Computed trials of changes to an antibody Fv against a Corynebacterium helix-turn-helix protein

Target, helix-turn-helix protein from Corynebacterium: MAGHPRRKPDTYGLEIAAQMRSVLAAHNLRQRRVAELTSISTSQLSQYFRGEKSPTVDEFIEICIAMDIPPQEVFTKAIETVAARHRQIPGVEAYGATQRMMTGRS
Starting antibody Fv, with the heavy chain written H:, the light chain L:, and each numbered sequentially: VH: QVQLVESGPGRVKPSQTLSLTCTVSGDSVSNIYVFWNWIRQPAGKELEWIGRIKASGSTKYNPSLKSRVTISVDRSKNEFSLTLNSVTAADTAVYFCGRGGRQGYIDYWGQGTLVTVSS VL: AIQMTQSPSTLSASVGDRVTITCRASQDIEKYLAWYQQKPGKAPKLLIYDATKLQSGVPTRFSGSGSGTEFTLTISSLQPDDFASYYCQQYVEGSTFGRGTKVEIK

Predicted complex (target, then binder):
């Protein structure tokens, strides 16, 4: 902790920023509205939404509350999106067998 | 059930400080999803928003009152408070506390307490 | 600061009448407007939030419309319980209330 400045956003931080921008658009929200509902300045929020700086965990939760979206939904989507880019689709034997059993019930 | 109850003196002399407390039950002043508001209404006149506080201690005040107003929370007593300095007869009103949801409209109101500023 | 101009200041009506109250914002407040009912000696009661959404437990004869700078509260068929004062509130930047509309018996 001591001696390490806050790192610039990387893979996951950038994807979290992208997911937050997607929520703004989907909910037809302006950043000014998020600033009104949080303790975060408009200039700092702009940096967070552009991915120039990462919010703290408390700030991230506060932003999600202001946008009326569960924080876990934003976080999970970001992780899944990054994982999907870099993960080979599981083989049919491991995953296809399970999926076939579940869909075969119908 | 969320309930808000205002308490404080009913009369304050001019130039003195008005102090009110809102006691919260059925919710916590540490609730991060809400705002805690003070609103006032002079007899037969419009409602005036005084300000609000979040669980974090972050405040926002009506610009017309900002120089004289302080809102604070007491987590141990589950209360939030209003201080208004240098009162005049124009500050005579019914004072309400209110819980604002995450959008800012006020869904729970106290019943109000009359504060009269007179000699 | 955002000013709210509410009209009329007083309205005389009979039971069964359609009542319309208007509220104008000095600048764009999007949908961030609420309507309240207040009876003498009582705290205000929330009727409508986000311009059009009916609060739980409020009769369906109450409705809200508008966005941006012009907003309307409508009571489709006035009932004896509806003689009261009505206030609009903006919550896009701090909070400002309209001056109120007193609905009186004709």
């Amino acid at each position: 902790m001591a001696g390490h400045p806050r790192r610039k956003p990387d893979t996951y931080g950038l994807e979290i920023a992208a997911q937050m921008r997607s929520v703004l658009a989907a909910h037809n929200l302006r950043q000014r509205r998020v600033a009104e509902l949080t303790s975060i300045s408009t200039s700092q929020l702009s940096q967070y939404f552009r991915g120039e700086k990462s919010p703290t965990v408390d700030e991230f939760i506060e932003i999600c509350i202001a946008m009326d979206i569960p924080p876990q939904e934003v976080f999970t989507k970001a992780i899944e999106t990054v994982a999907a880019r870099h993960r080979q689709i599981p083989g049919v034997e491991a995953y296809g067998a399970t999926q076939r059993m579940m869909t075969g019930r119908s | 059930q969320v309930q808000l109850v205002e308490s404080g003196p009913g009369r304050v002399k001019p130039s003195q400080t008005l102090s009110l407390t809102c006691t919260v039950s059925g919710d916590s002043v540490s609730n991060i999803y809400v705002f805690w508001n003070w609103i006032r209404q002079p007899a037969g006149k419009e409602l005036e928003w005084i300000g609000r506080i979040k669980a974090s201690g972050s405040t926002k005040y009506n610009p017309s009152l900002k120089s004289r107003v302080t809102i604070s929370v007491d987590r141990s007593k589950n209360e939030f408070s209003l201080t208004l300095n240098s009162v005049t007869a124009a500050d005579t009103a019914v004072y309400f506390c209110g819980r604002g949801g995450r959008q800012g409209y006020i869904d729970y109101w106290g019943q109000g307490t009359l504060v009269t500023v007179s000699s | 600061a955002i000013q709210m101009t509410q009209s009329p200041s007083t309205l005389s009506a009979s039971v069964g009448d359609r009542v319309t109250i208007t509220c104008r914002a000095s600048q764009d407040i999007e949908k961030y407007l609420a309507w309240y009912q207040q009876k003498p000696g009582k705290a205000p009661k929330l009727l409508i939030y986000d311009a059009t959404k009916l609060q739980s437990g409020v009769p369906t004869r109450f409705s809200g419309s508008g966005s941006g700078t012009e907003f309307t509260l409508t009571i489709s068929s006035l009932q004896p319980d509806d003689f009261a004062s009505y206030y609009c509130q903006q919550y896009v930047e701090g909070s400002t209330f309209g001056r109120g509309t007193k609905v009186e018996i004709k």

All structures and binding effects described here are computed estimates, not measurements, and would need experiments to confirm them.

Trial 1 makes the change H:F35W in CDR-H1 of the starting design, which serves as the first template. The change is expected to leave affinity about the same. Phe35 rests against target Leu37, and Trp35 does too. Around it, H:Ser58 gains contact with target Ser39, while the salt bridges from H:Lys60 to target Glu36 and from L:Glu30 to target Arg30 disappear. One plausible reading is that either aromatic ring covers the greasy Leu37 well enough. The template stays as it was, with Phe35.

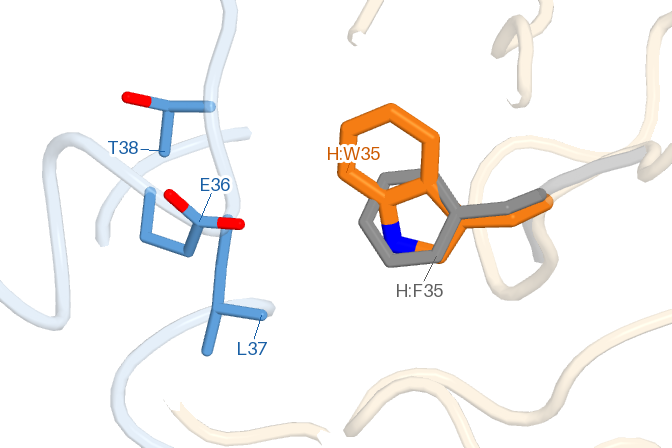
Close-up of H:F35W with target Glu36, Leu37 and Thr38; the old side chain is gray, the new one orange and the target's residues blue. In every panel, a dashed line is a polar contact in that particular model; the text follows the consensus of the predictions, so the two can differ.

Trial 2 combines H:Q103T + L:Y32W, one change in CDR-H3 and one in CDR-L1. Together they are expected to enhance affinity. At H:103 the hydrogen bond to target Arg33 comes from the binder's backbone, and it survives the swap from Gln to Thr. Tyr32 of the light chain lies against target Arg33, and so does Trp32. H:Arg102 also gains a side-chain hydrogen bond to the backbone of target Ala66. The larger aromatic surface of Trp may help, but the pair was tried together, so neither change can be credited alone. Both enter the template.

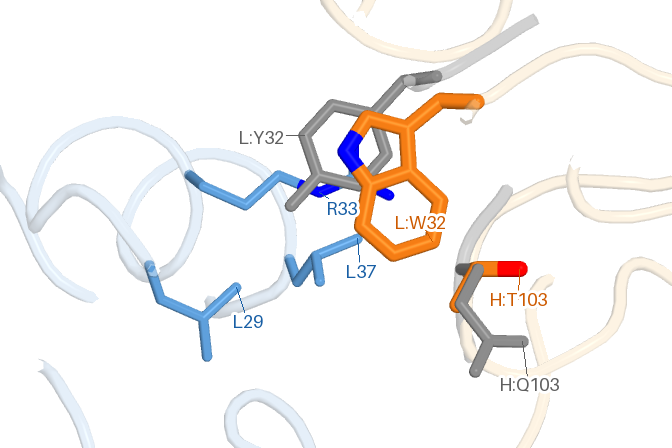
Close-up of H:Q103T + L:Y32W with target Leu29, Arg33 and Leu37.

Trial 3 brings in H:S58R + H:R102F + L:G94M, spread over CDR-H2, CDR-H3 and CDR-L3. The combination is expected to reduce affinity greatly. In the template, Ser58 touches target Ser39, and Gly94 offers a backbone hydrogen bond to target Glu36. Arg102 does the most: it lies against target Ile65 and Asp68, forms a salt bridge with Asp68 and bonds to the backbone of Ala66. The model gives no reliable placement for the altered complex, so the new contacts cannot be read. Phe cannot replace the positive charge facing Asp68, which may be part of the loss, though three changes came at once. The template is kept.

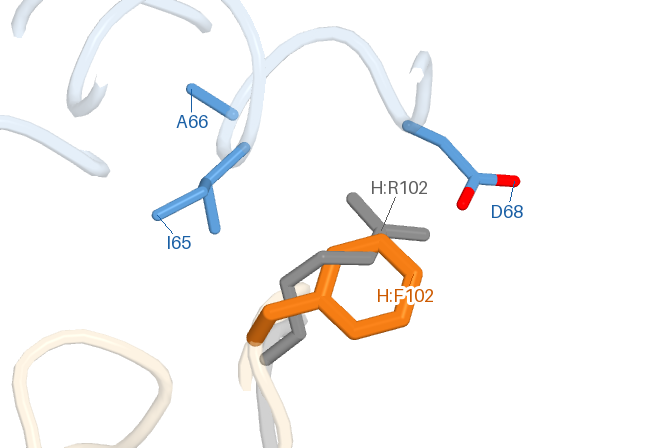
Close-up of H:R102F with target Ile65, Ala66 and Asp68.

Trial 4 pairs H:T103Y + L:Y91F, in CDR-H3 and CDR-L3. This pair is expected to reduce affinity. Both positions keep their backbone hydrogen bonds to target Arg33, and Tyr103 even adds contact with target Leu37. What goes missing is the hydrogen bond from H:Arg102 to the backbone of Ala66. The much bulkier Tyr103 may disturb its neighbour, but the trial does not separate it from the light-chain change. Neither is carried forward.

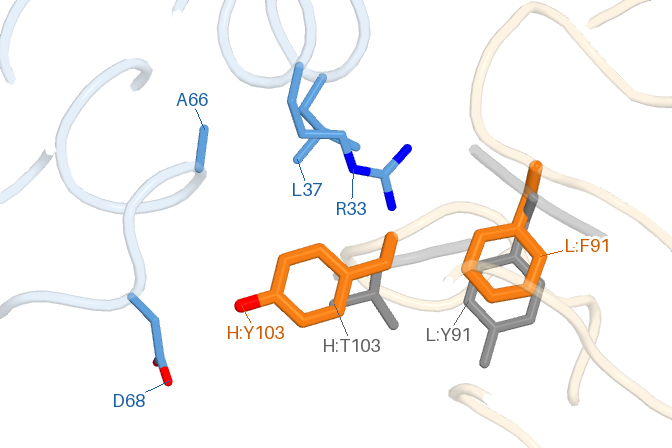
Close-up of H:T103Y + L:Y91F with target Arg33, Leu37, Ala66 and Asp68.

Trial 5 tests H:Y33V + H:T103Y, in CDR-H1 and CDR-H3. Affinity is expected to fall greatly. Tyr33 covers target Ile65 in the template, while Thr103 makes its backbone hydrogen bond to target Arg33. With the two changes, the binding arrangement can no longer be modelled with confidence. Val is smaller than Tyr and lacks the ring, so it may cover Ile65 less well, but the share due to each change is unknown. The template remains unchanged.

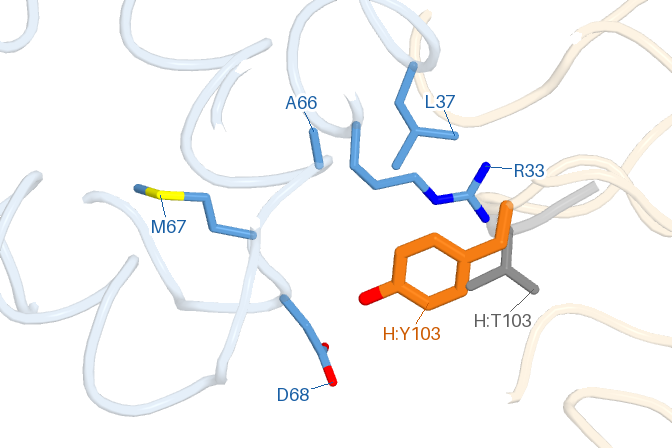
Close-up of H:T103Y with target Arg33, Leu37, Ala66, Met67 and Asp68.

Trial 6 joins H:S58D + L:T52S + L:V92D, in CDR-H2, CDR-L2 and CDR-L3. The trio is expected to enhance affinity. Asp58 keeps the contact with target Ser39 that Ser58 had, and position L:52 has no lasting contact with the target before or after. At L:92, Val grazes target Arg33 and Glu36, whereas Asp forms a salt bridge with target Arg32. L:Glu30 also gains contact with target Arg30, while H:Arg52 and H:Lys60 lose their salt bridges with target Glu36. An acid facing a basic residue is a likely contributor, although the three changes are not separated. All three join the template.

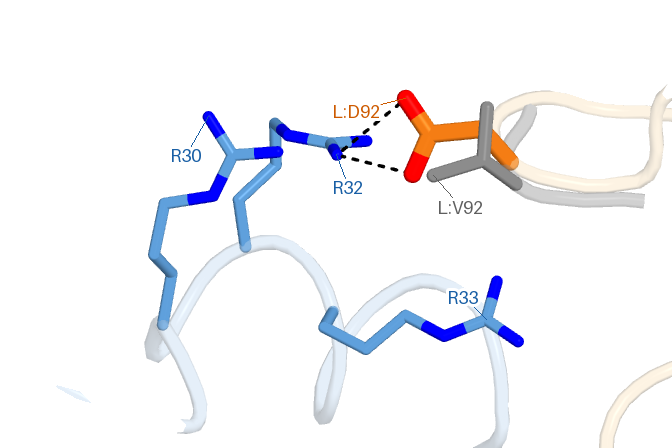
Close-up of L:V92D with target Arg30, Arg32 and Arg33.

Trial 7 makes the change H:R102E in CDR-H3. This single change is expected to reduce affinity. Arg102 lies against target Ile65 and Asp68 and holds a salt bridge with Asp68. Glu102 loses that bond and sets a second negative charge near the same Asp. Repulsion in place of attraction is the probable cause. Arg102 stays in the template.

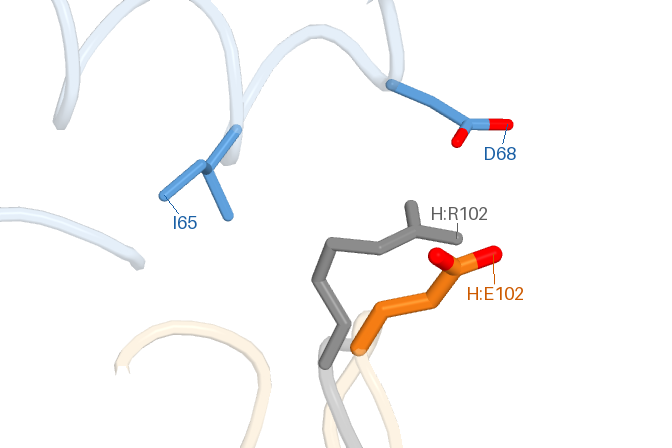
Close-up of H:R102E with target Ile65 and Asp68.

Trial 8 applies H:K54Q + H:K60S + L:Y91N, two changes in CDR-H2 and one in CDR-L3. Their combined effect is expected to reduce affinity. Lys54 makes a salt bridge with target Glu62 and a side-chain hydrogen bond to the backbone of Leu37; Gln54 only brushes past Leu37, Thr38, Ser39 and Glu62. Lys60 rests on target Glu36, but Ser60 has no stable contact. Asn91 retains the backbone bond to Arg33. The design regains the H:Arg52 salt bridge with Glu36, and L:Trp32 now reaches target Leu29, yet these gains do not offset the rest in the prediction. Losing two positive charges near acidic residues may explain it, with the individual shares unresolved. The template stands.

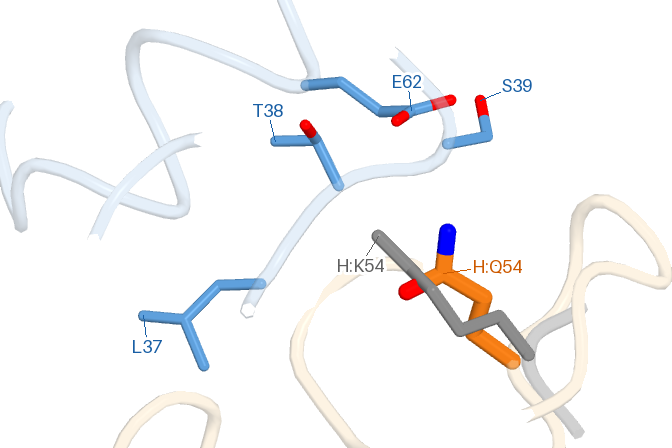
Close-up of H:K54Q with target Leu37, Thr38, Ser39 and Glu62.

Trial 9 introduces H:G104L in CDR-H3. On its own, it is expected to enhance affinity. Gly104 has no steady contact with the target, while Leu104 settles against target Leu37. H:Arg52 forms a salt bridge with Glu36, and H:Lys60 gains a side-chain hydrogen bond to the backbone of Thr38. Added hydrophobic contact between two Leu side chains is a reasonable explanation. Leu104 enters the template.

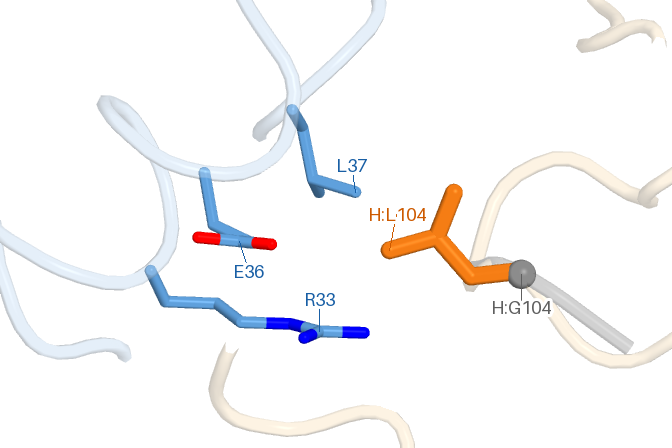
Close-up of H:G104L with target Arg33, Glu36 and Leu37.

Trial 10 returns to CDR-H1 with H:F35Y. Affinity is expected to stay about the same. Tyr35 keeps the contact with target Leu37 and adds a side-chain hydrogen bond to that residue's backbone. The extra bond brings no clear predicted gain, and the contacts do not show why. Phe35 remains in the template.

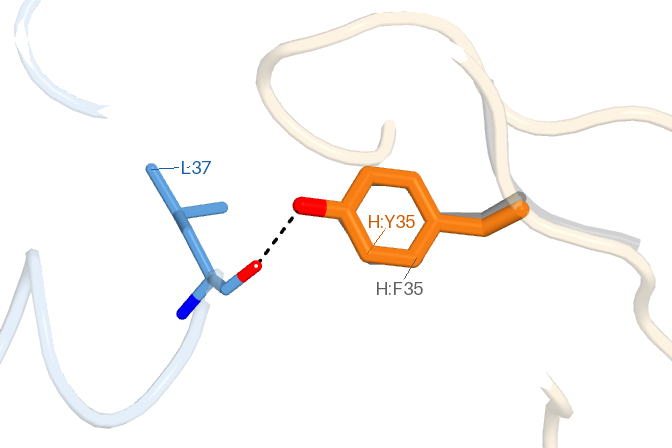
Close-up of H:F35Y with target Leu37.

Trial 11 places H:D107G in CDR-H3. It is expected to make little difference to affinity. Neither Asp107 nor Gly107 has a steady contact with the target, which fits the flat result. The template keeps Asp107.

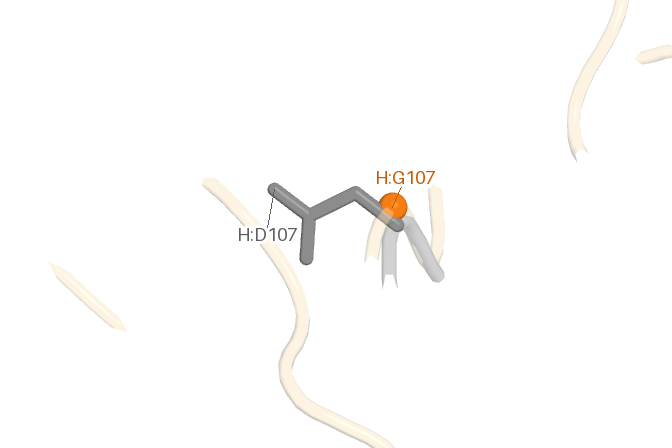
Close-up of H:D107G, with no target residue close enough to be drawn.

Trial 12 combines H:F35Y + H:D107G + L:E93K, in CDR-H1, CDR-H3 and CDR-L3. Again, affinity is expected to hold about level. Tyr35 makes the same added bond to the Leu37 backbone, and position H:107 stays away from the target. At L:93, both Glu and Lys touch target Glu36 only lightly. L:Glu30 gains a salt bridge with target Arg32. The weak contact at L:93 may be why reversing its charge matters so little here. None of the three changes is carried forward.

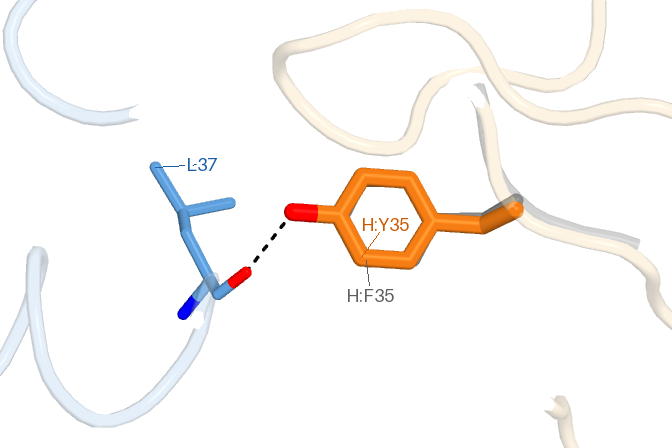
Close-up of H:F35Y with target Leu37.

Trial 13 groups H:K54T + H:R102I + L:D92N, in CDR-H2, CDR-H3 and CDR-L3. The group is expected to reduce affinity greatly. Thr54 has no lasting contact, so the salt bridge with Glu62 and the bond to the Leu37 backbone are gone. Ile102 merely skims Leu37, Ile65 and Asp68, where Arg102 had a salt bridge with Asp68 and a hydrogen bond to the backbone of Ala66. Asn92 gives up the salt bridge with target Arg32 and makes only slight contact there. Each change swaps a charged side chain for an uncharged one, which probably accounts for much of the drop, though not in known proportions. The template is retained.

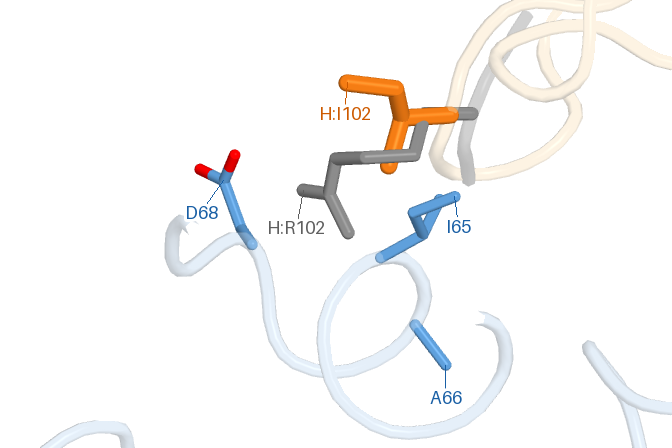
Close-up of H:R102I with target Ile65, Ala66 and Asp68.

Trial 14 pairs H:F35Y + H:G101E, in CDR-H1 and CDR-H3. It is expected to reduce affinity. Tyr35 behaves as before, and position H:101 has no steady target contact with either residue. Elsewhere, H:Arg52 loses its salt bridge with Glu36, H:Lys60 loses its bond to the Thr38 backbone, and H:Thr103 bonds to Arg33 through its side chain instead of its backbone. Since H:F35Y alone was neutral, suspicion falls on Glu101, perhaps because its bulk and charge disturb the loop. Neither change is kept.

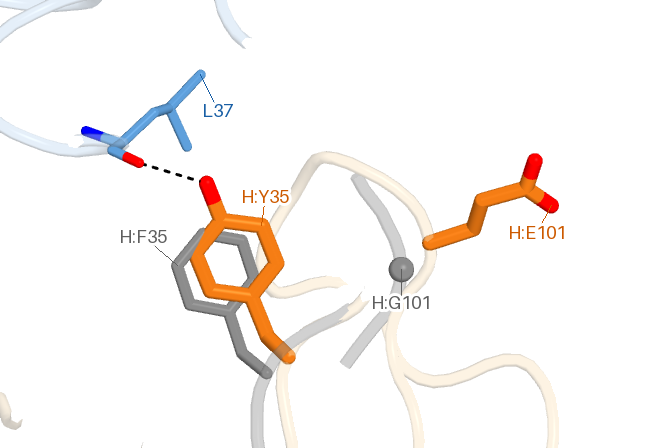
Close-up of H:F35Y + H:G101E with target Leu37.

Trial 15 makes one change in CDR-L1, L:W32D. It is expected to reduce affinity greatly. Trp32 lies against target Leu29 and Arg33; with Asp32, no dependable placement of the complex emerges. Asp is small and charged, so it cannot supply the same broad aromatic surface, and its charge alone evidently does not compensate in the prediction. Trp32 stays.

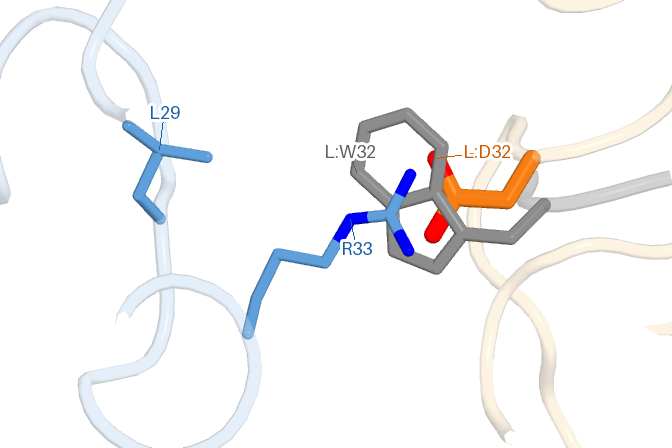
Close-up of L:W32D with target Leu29 and Arg33.

Trial 16 joins H:F35Y + L:E93K, in CDR-H1 and CDR-L3. Affinity is expected to remain about the same. Tyr35 once more adds its bond to the Leu37 backbone, and Lys93, like Glu93, touches Glu36 only lightly. L:Glu30 gains a salt bridge with Arg32 while L:Asp28 loses its own with Arg30, an exchange that may roughly cancel out. The template is unchanged.

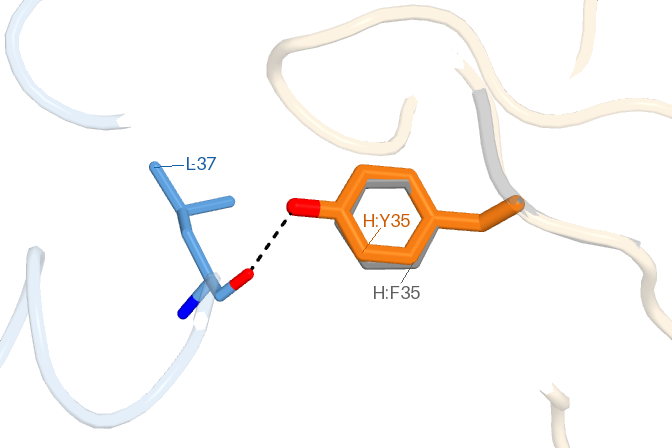
Close-up of H:F35Y with target Leu37.

The best design is therefore the template set in trial 9, which carries H:S58D + H:Q103T + H:G104L + L:Y32W + L:T52S + L:V92D relative to the start. It is expected to enhance affinity greatly over the starting design, and its modelled interface is held with moderate confidence.

Final antibody Fv: VH: QVQLVESGPGRVKPSQTLSLTCTVSGDSVSNIYVFWNWIRQPAGKELEWIGRIKASGDTKYNPSLKSRVTISVDRSKNEFSLTLNSVTAADTAVYFCGRGGRTLYIDYWGQGTLVTVSS VL: AIQMTQSPSTLSASVGDRVTITCRASQDIEKWLAWYQQKPGKAPKLLIYDASKLQSGVPTRFSGSGSGTEFTLTISSLQPDDFASYYCQQYDEGSTFGRGTKVEIK

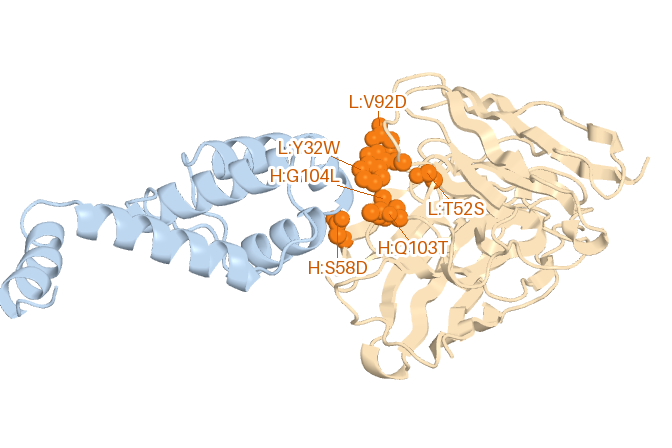
The whole final complex, with the target pale blue, the binder pale orange, and the side chains that differ from the start shown as orange spheres.

Taken together, the predictions favor a binder that matches charge at the edges of this site and covers its hydrophobic residues. The clearest charge requirement is at H:102, where Arg faces target Asp68: Glu alone is expected to reduce affinity, and Phe and Ile appear only in groups that fare far worse. Lys at H:54, facing Glu62, and Asp at L:92, facing Arg32, follow the same logic, but both were tested only alongside other changes. H:Arg52 and H:Lys60 lie near Glu36, though their salt bridges come and go between models and are a less certain guide.

For hydrophobic contact, Leu at H:104 is favored by a trial of its own, through target Leu37. An aromatic residue suits H:35 against the same Leu37, with Phe, Trp and Tyr predicted to be about equal. At L:32 a large aromatic side chain is favored over Asp beside Leu29 and Arg33; the preference for Trp over Tyr is less sure, because that change came with another. Tyr at H:33 covers Ile65 and is prudent to keep, although its replacement by Val was never tested alone.

Backbone hydrogen bonds at H:103 and L:91 to Arg33, and at L:94 to Glu36, depend less directly on side-chain type. Even so, Thr at H:103 is the safer choice, as both combinations containing Tyr there are expected to reduce affinity. Changes at H:107 and L:93 appear tolerated but bring no predicted gain. The things to avoid are a negative charge near Asp68, the loss of several charged contacts at once, and probably Glu at H:101, which does not touch the target but came with a predicted loss.